A tryptophan on a loop, just past a helical glutamine and phenylalanine, is the landmark of this site on an IS200/IS605 family transposase from an unclassified Moorena. The binder is an antibody Fv. All structures and binding outcomes here are computed predictions, not measurements.

Target sequence: MARQLNRHAHSVTALSVHMVFVTKYRHACITDDMLKRIREIIAKMCLKRGCILMDCQTDLGKRDHIHLLIDKHPNISESELAMALKTITSREIRKEFAQYLKQFYWKPVFWKRGYCAVSAGGASLDKLKEYMEAQGNAD

Starting Fv: VH: QVQLVQSGAEVKKPGASVKVSCKASGYTFTDFAMHWVRQAPGQGLEWMGYINPASGDTKYNEKFKGKATMTSDTSASTAYMELSSLRSDDTAVYYCARPAEDSMAFLYWGQGTTVTVSS VL: DIVMTQSPSTLSASVGDRVTITCKASQSIGINLAWYQQKPGKAPKLLISDASKLQSGVPSRFSGSGSGTEFTLTISSLQPDDFATYFCQQTVRTSTTFGQGTKLEIK

Co-folded model of the target and the binder:
């Protein structure tokens, strides 16, 4: 969906947020089928909360993280949204791709602890990449 | 601080068995898998398998199925590897190793246990 | 299995040299690659994880790069302490594999 910031009601929801979730151990394990399911799950969870998933991608050369762009309702806590999205996607992906994930994980995990997030109106992609590297080093 | 201390060198005859221990300290033993790595004299590193101490689950390199048996004792924070039906080509240094917190790279290694099999 | 192939097998160099060791994976492993240093009679020491992340206490003359199937370890100015054998390892699978090693010798 193309985003048009000031052309309709989106001025009320101009709290776009970039989030990054990194796989535990930074394993290169996110397949196209898995990413499709992650998008579907997150899009549904966002809609139920008055938010819109605008984009969800992985770095095709690495496949160890996802980038999310979410048009967030201003009343929704960014941290609570991130925690909910990680919890549900981890659960569902570990269930749906269980056999595939056994080659990557010896215990029931999927995402690295924490997340990176910045407001899209205040930060560039480069700044988000800096946060991602700092978070990965701390973990 | 994390430390892995292995049992001492062993000299065995062909057909015997040996059980190597790896005592862990400085972390919660059940939080990480314990891996075993073999190095024959003058050779490279060869992954043998791991045990998950929390569940007892194991995974073996196919080459060592039937040769190696990996166990652990959580109350002693100790992992074990038993090699059965020893042959001269089982002569090697055997290491235990633990992954890092944020990658599957082996950040911590035992000092190695030399097993020598000679007739 | 994911086969890791190092080159060269042996490298002779002088103190102060810039040296480069390469590691190729038989299939894409993203950035899930580690480098180890091993001296005779000692356990391997982790130098680099995730292709380029330098471990704490490792001198900054060591660096790693690459993603996918091709990776390099570089020592920018070789020191006497750096003569050792170096191994790469794919860390993408729980059934991990190592390269065959590169022995770095003093010239």
């Amino acid at each position: 969906m193309a985003r048009q910031l000031n052309r309709h009601a989106h001025s009320v929801t101009a709290l776009s947020v970039h989030m990054v979730f990194v796989t535990k151990y930074r394993h290169a394990c996110i397949t196209d089928d898995m990413l499709k399911r992650i998008r579907e799950i997150i899009a549904k969870m966002c809609l139920k909360r008055g938010c819109i998933l605008m984009d969800c991608q992985t770095d095709l050369g690495k496949r160890d993280h996802i980038h999310l762009l979410i048009d967030k309702h201003p009343n929704i806590s960014e941290s609570e949204l991130a925690m909910a999205l990680k919890t549900i996607t981890s659960r569902e992906i570990r269930k749906e791709f269980a056999q595939y994930l056994k080659q990557f994980y010896w215990k029931p995990v999927f995402w690295k602890r924490g997340y990176c997030a910045v407001s899209a109106g205040g930060a560039s992609l480069d700044k988000l990449k800096e946060y991602m590297e700092a978070q990965g080093n701390a973990d | 601080q994390v430390q892995l201390v292995q049992s001492g060198a062993e000299v065995k005859k062909p057909g015997a068995s040996v059980k190597v221990s790896c005592k862990a300290s400085g972390y919660t033993f059940t939080d990480f898998a314990m891996h075993w790595v073999r190095q024959a004299p003058g050779q490279g590193l060869e992954w043998m398998g791991y045990i998950n101490p929390a569940s007892g689950d194991t995974k073996y390199n196919e080459k060592f199925k039937g040769k190696a048996t990996m166990t652990s004792d959580t109350s002693a924070s100790t992992a074990y590897m038993e090699l059965s039906s020893l042959r001269s080509d089982d002569t090697a240094v055997y290491y235990c190793a633990r992954p890092a917190e944020d990658s599957m790279a082996f950040l911590y290694w035992g000092q190695g246990t030399t097993v020598t099999v000679s007739s | 299995d994911i086969v890791m192939t190092q080159s060269p097998s042996t490298l002779s160099a002088s103190v102060g040299d810039r040296v480069t060791i390469t590691c190729k994976a038989s299939q894409s492993i993203g950035i899930n690659l580690a480098w180890y240093q091993q001296k005779p009679g000692k356990a391997p020491k982790l130098l680099i994880s995730d292709a380029s992340k330098l471990q704490s206490g490792v001198p900054s003359r060591f660096s790693g790069s690459g993603s996918g199937t091709e990776f390099t370890l570089t020592i920018s100015s070789l020191q006497p302490d750096d003569f050792a054998t170096y191994f790469c390892q794919q860390t993408v699978r729980t059934s991990t594999t190592f390269g065959q090693g590169t022995k770095l010798e003093i010239k």

Numbering is sequential along each chain; antibody residues carry VH or VL, and all others belong to the target. The tryptophan, Trp106, initially lies against VH Ala33, VH Tyr50, VH Asn52 and VH Met104. CDR-L3 runs along Gln103, Phe104 and Tyr105, while CDR-L1 meets a second target loop around His27.

The first candidate combines tryptophan in place of VH Glu101 with serine in place of VL Thr91, and predicted engagement falls far below that of the start. The glutamate formed a salt bridge with Arg113, and the threonine's backbone bonded to His27. No reliable pose remains. Losing the charge pair is a plausible cost, but the two edits cannot be separated.

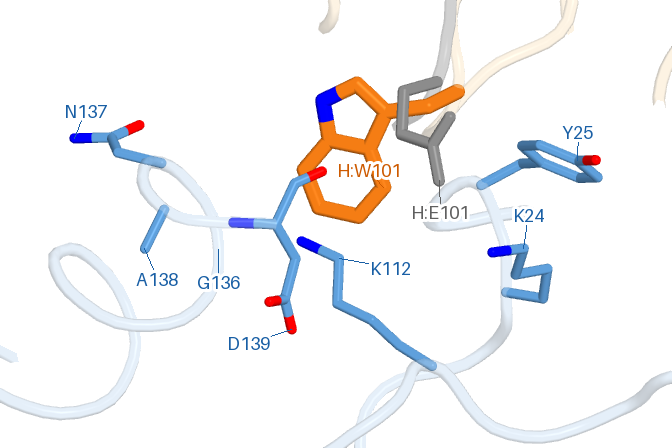
Tryptophan in place of VH Glu101, overlaid on the earlier pose near Lys24, Tyr25 and Lys112, with the old side chain gray, the new one orange and target residues blue. Only one of the repeated predictions is pictured each time, with dashes for its possible hydrogen bonds; only those that persist from model to model count as bonds in the text.

Glutamine in place of VH Asn52 is expected to be highly detrimental to affinity. In CDR-H2, the asparagine rested against Trp106 and hydrogen-bonded to its backbone. Glutamine keeps the amide, yet the complex becomes uncertain, which suggests that the extra methylene is hard to accommodate.

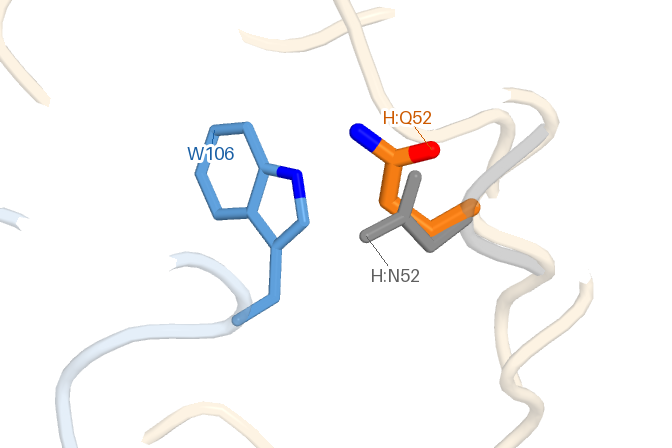
Glutamine in place of VH Asn52, overlaid on the earlier pose beside Trp106.

With arginine in place of VH Ser103, modelled binding is far worse than for the running best. This CDR-H3 serine only grazed Tyr25, and the variant finds no convincing placement. A positive charge may be unwelcome near Arg26 and Lys112.

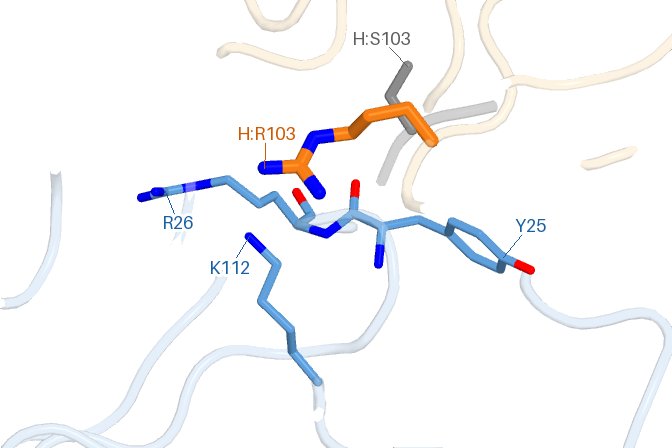
Arginine in place of VH Ser103, overlaid on the earlier pose near Tyr25, Arg26 and Lys112.

The predicted effect of alanine in place of VL Val92 is an improvement in binding, and the edit is carried forward. Valine leaned on Phe104, whereas alanine just brushes His27, Gln103 and Phe104. Nearby, VL Thr94 gains a hydrogen bond to the Lys102 backbone, so removing the branched side chain may let CDR-L3 settle more comfortably.

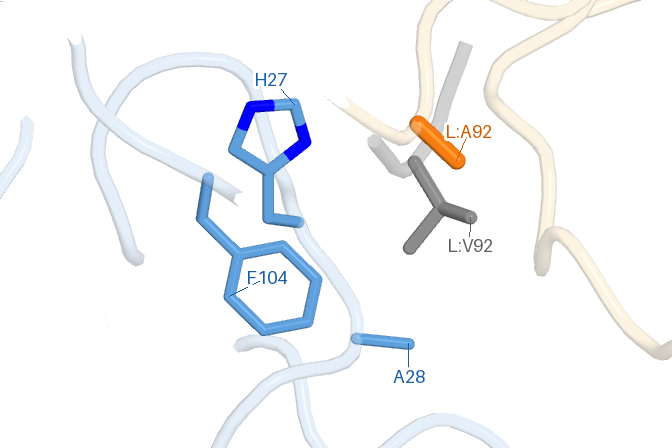
Alanine in place of VL Val92, with His27, Ala28 and Phe104.

Valine in place of VH Ala33 improves computed engagement and joins the running best. Both side chains contact Trp106, but with valine VH His35 also meets it, while VH Asn52 loses its packing and hydrogen bond there. A fuller nonpolar surface probably suits the indole, and the asparagine's contacts appear dispensable.

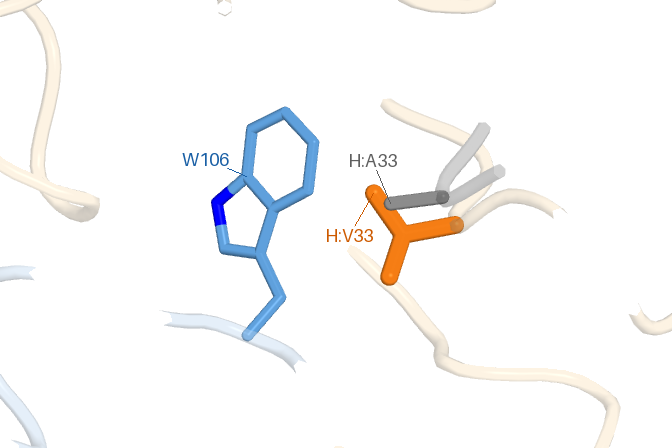
Valine in place of VH Ala33, beside Trp106.

For asparagine in place of VL Arg93, the expected effect on affinity is severely detrimental. Arginine hydrogen-bonded to Gln103 and lay along both it and Phe104; the shorter asparagine scarcely reaches His27 and Gln103. The loss spreads, with VL Thr94 leaving Phe104 and both VH His35 and VH Tyr50 leaving Trp106. The long side chain seems to help seat the whole Fv.

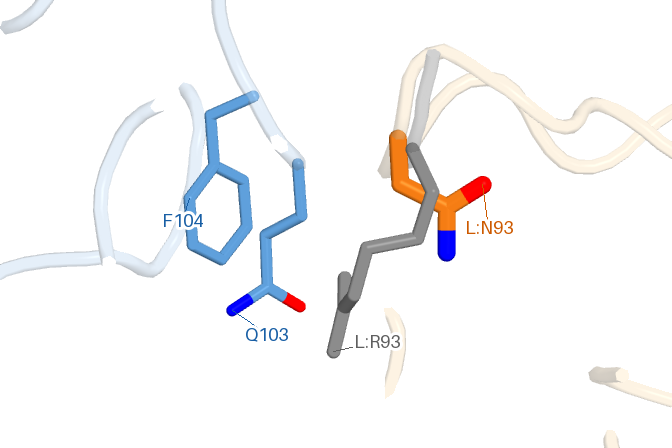
Asparagine in place of VL Arg93, with Gln103 and Phe104.

Aspartate in place of VH Ser55 is predicted to be about equivalent to the running best, which stays unchanged. Neither residue makes a lasting target contact, so the new charge presumably faces solvent.

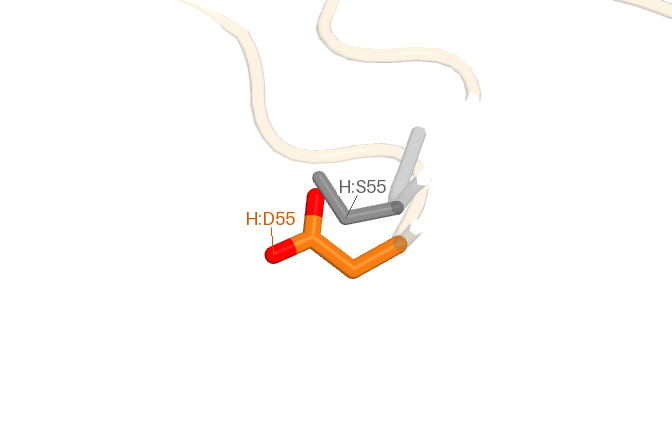
Aspartate in place of VH Ser55, with no target residue close enough to draw.

The modelled effect of phenylalanine in place of VH Ser103 on binding is neutral, and serine stays. The ring only skims Tyr25, as serine did, and a new bond from the VH Glu101 backbone to Lys24 brings no evident benefit. Since bulk is tolerated here, arginine's charge looks the likelier source of its penalty.

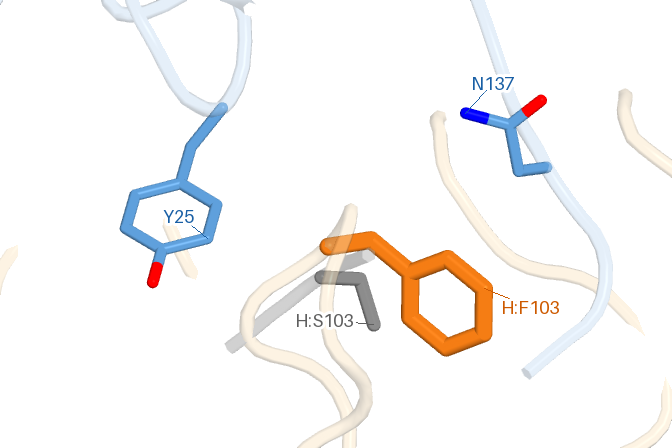
Phenylalanine in place of VH Ser103, near Tyr25 and Asn137.

Leucine in place of VL Lys53 leaves predicted engagement comparable to the running best and is not kept. This CDR-L2 position has no persistent contact with the target, whether charged or hydrophobic.

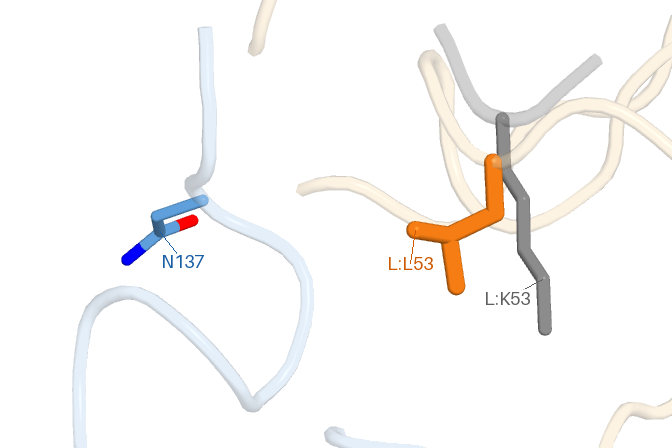
Leucine in place of VL Lys53, with Asn137.

Proline in place of VL Thr91 is very damaging to expected affinity. Threonine makes only marginal contact with His27 in the running best, yet the variant cannot be placed with confidence. Proline removes a backbone NH and restricts the chain, so it may distort CDR-L3.

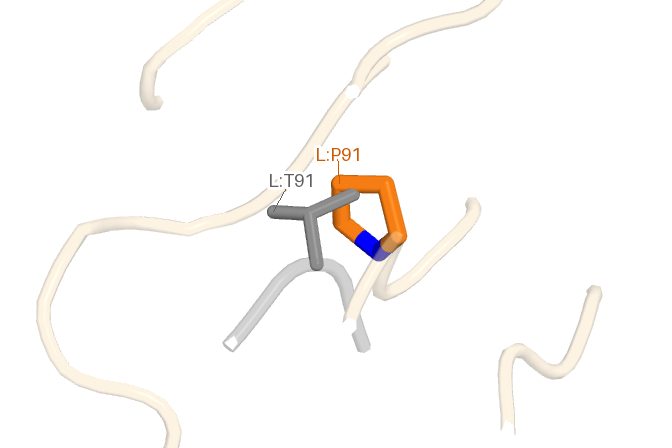
Proline in place of VL Thr91, with no target residue near enough to show.

Pairing threonine in place of VL Asp50 with lysine in place of VL Arg93 gives far worse computed binding than the running best. The aspartate hardly reached Gly136, while the arginine engaged Gln103 and Phe104; the variant has no dependable pose. Lysine keeps the charge but lacks the flat guanidinium group, which could matter, although either edit may be responsible.

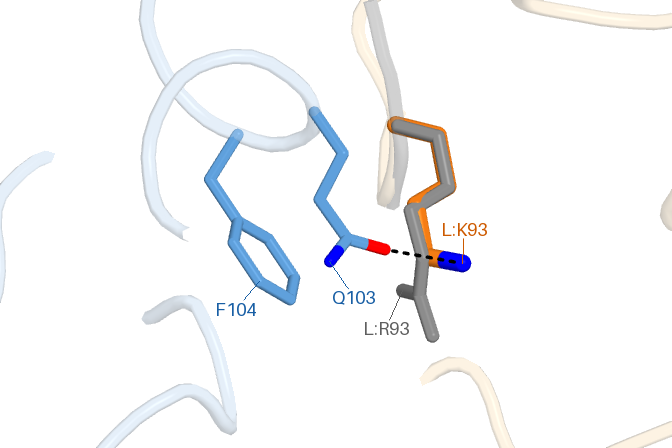
Lysine in place of VL Arg93, with Gln103 and Phe104.

The joint effect of arginine in place of VL Ile31 and glutamate in place of VL Ala92 is a predicted improvement in binding, and both are carried forward. Isoleucine lay against Arg26, while arginine reaches Gly136. Where alanine made only glancing contacts, glutamate packs against His27, hydrogen-bonds to it through both backbone and side chain, and bonds to the Ala28 backbone. VL Asn32 gives up its own bond to His27. A carboxylate suits these polar partners, but this candidate alone cannot apportion the credit.

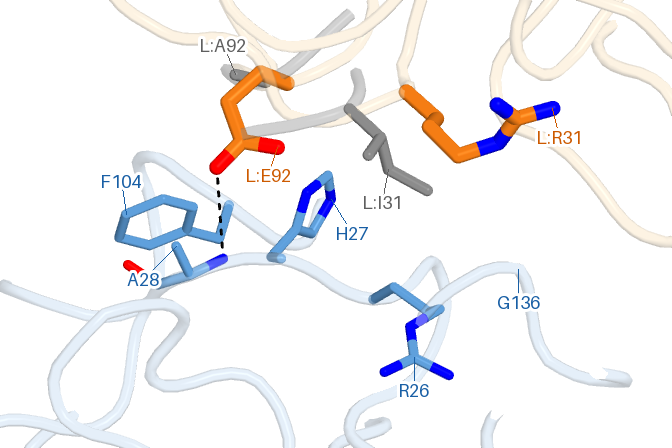
Glutamate in place of VL Ala92 and arginine in place of VL Ile31, with Arg26, His27, Ala28, Phe104 and Gly136.

Putting isoleucine back in place of VL Arg31 reduces modelled engagement. The packing against Gly136 fades to a light touch on it and Arg26. Arginine therefore contributes in its own right, at least alongside VL Glu92, perhaps through its longer reach.

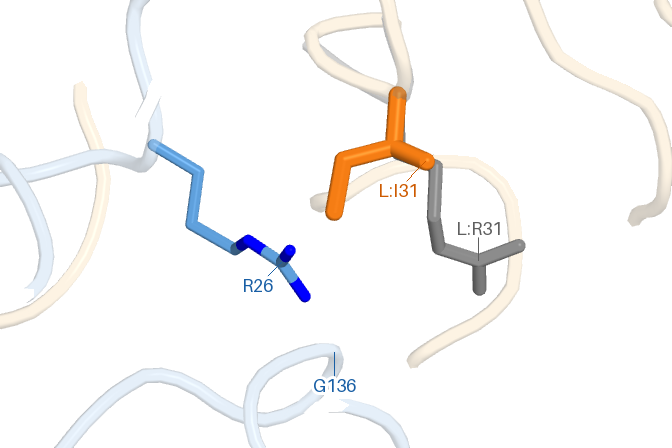
Isoleucine in place of VL Arg31, with Arg26 and Gly136.

From proline in place of VH Val33 together with alanine in place of VL Glu92, no real change in affinity is expected, and the running best stands. Proline still meets Trp106, but alanine loses the bonds to His27 and Ala28. VH Asn52 returns to Trp106 as VH His35 and VH Pro99 leave it, and the VH Asp31 backbone releases Lys107. VL Arg31 comes near the like-charged Arg26, and VL Asn32 regains its bond to His27. The recovered contacts may offset the losses.

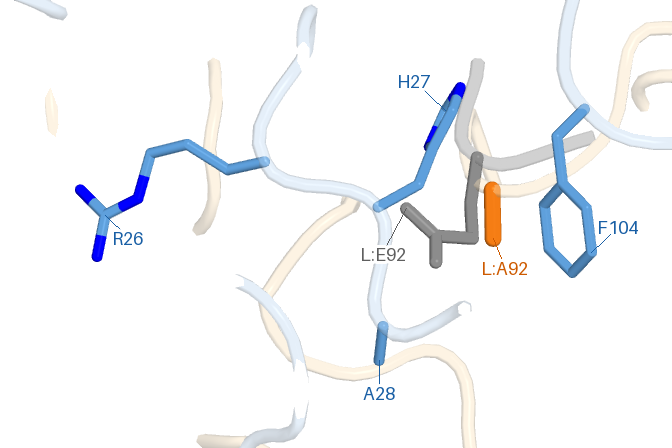
Alanine in place of VL Glu92, with Arg26, His27, Ala28 and Phe104.

Asparagine in place of VL Arg31 plus tyrosine in place of VL Thr91 is predicted to bind far worse than the running best. The old residues rested on Gly136 and grazed His27, respectively, and no trustworthy pose emerges for the new ones. Lost reach in CDR-L1 and crowding by a ring in CDR-L3 are both possible causes.

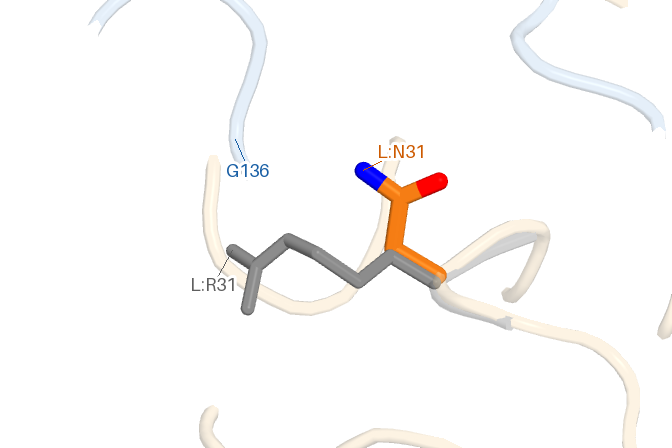
Asparagine in place of VL Arg31, overlaid on the earlier pose near Gly136.

The computed effect of tryptophan in place of VL Glu92 and methionine in place of VL Arg93 is a large reduction in binding. Tryptophan keeps backbone-mediated bonds with His27 and Ala28 and lies against Ala28 and Phe104, but methionine only brushes Gln103 and Phe104, without arginine's hydrogen bond. The Fv shifts: VL Arg31 meets Lys62 and VL Asn32 bonds to the Arg26 and Ala28 backbones, while VH His35, VH Tyr50 and VH Pro99 all leave Trp106. The new VL contacts apparently cannot make up for those lost.

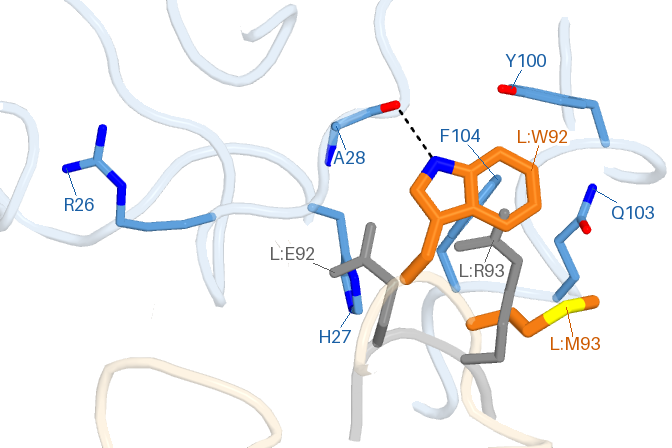
Tryptophan in place of VL Glu92 and methionine in place of VL Arg93, with His27, Ala28, Gln103 and Phe104.

Proline in place of VH Val33 with leucine in place of VL Glu92 reduces predicted engagement. Leucine contacts His27 and Phe104 but makes none of glutamate's hydrogen bonds, while VL Asn32 picks up His27 and the Arg26 backbone. Proline stays on Trp106, and the VH contacts rearrange as in the proline and alanine candidate. Those two candidates differ only at VL position 92, so leucine appears less suitable there than alanine.

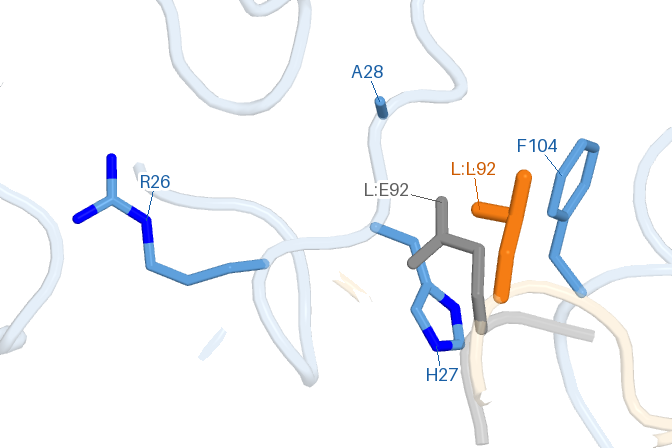
Leucine in place of VL Glu92, with Arg26, His27, Ala28 and Phe104.

The best design overall carries valine in place of VH Ala33, arginine in place of VL Ile31 and glutamate in place of VL Val92. It is predicted to bind far better than the start, with moderate confidence in the modelled interface.

Final Fv: VH: QVQLVQSGAEVKKPGASVKVSCKASGYTFTDFVMHWVRQAPGQGLEWMGYINPASGDTKYNEKFKGKATMTSDTSASTAYMELSSLRSDDTAVYYCARPAEDSMAFLYWGQGTTVTVSS VL: DIVMTQSPSTLSASVGDRVTITCKASQSIGRNLAWYQQKPGKAPKLLISDASKLQSGVPSRFSGSGSGTEFTLTISSLQPDDFATYFCQQTERTSTTFGQGTKLEIK

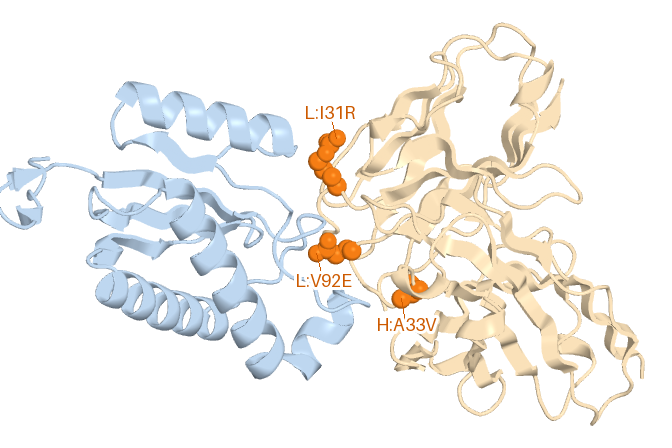
The final complex, with the target pale blue, the binder pale orange and side chains that differ from the start as orange spheres.

The predictions favor a binder that surrounds Trp106 with nonpolar and aromatic surface, here from VH Val33, VH His35, VH Tyr50, VH Pro99 and VH Met104. They favor arginine at VL 93 against Gln103 and Phe104, with VL Thr94 bonding to the adjacent target backbone, and the long arginine at VL 31 reaching Gly136. At VL 92, glutamate bonding to His27 and Ala28, or a small alanine, fares better than a branched hydrophobic residue. The bond from the VH Asp31 backbone to Lys107 and a salt bridge from VH Asp57 to Lys102 also feature, though neither position is varied.

The predictions argue against glutamine at VH 52, arginine at VH 103 and replacing VL Arg93. VL Thr91 and VH Glu101 are also best retained, although apart from proline at VL 91 that evidence comes from paired edits. Changes at positions out of contact, such as VH 55 and VL 53, bring no expected gain.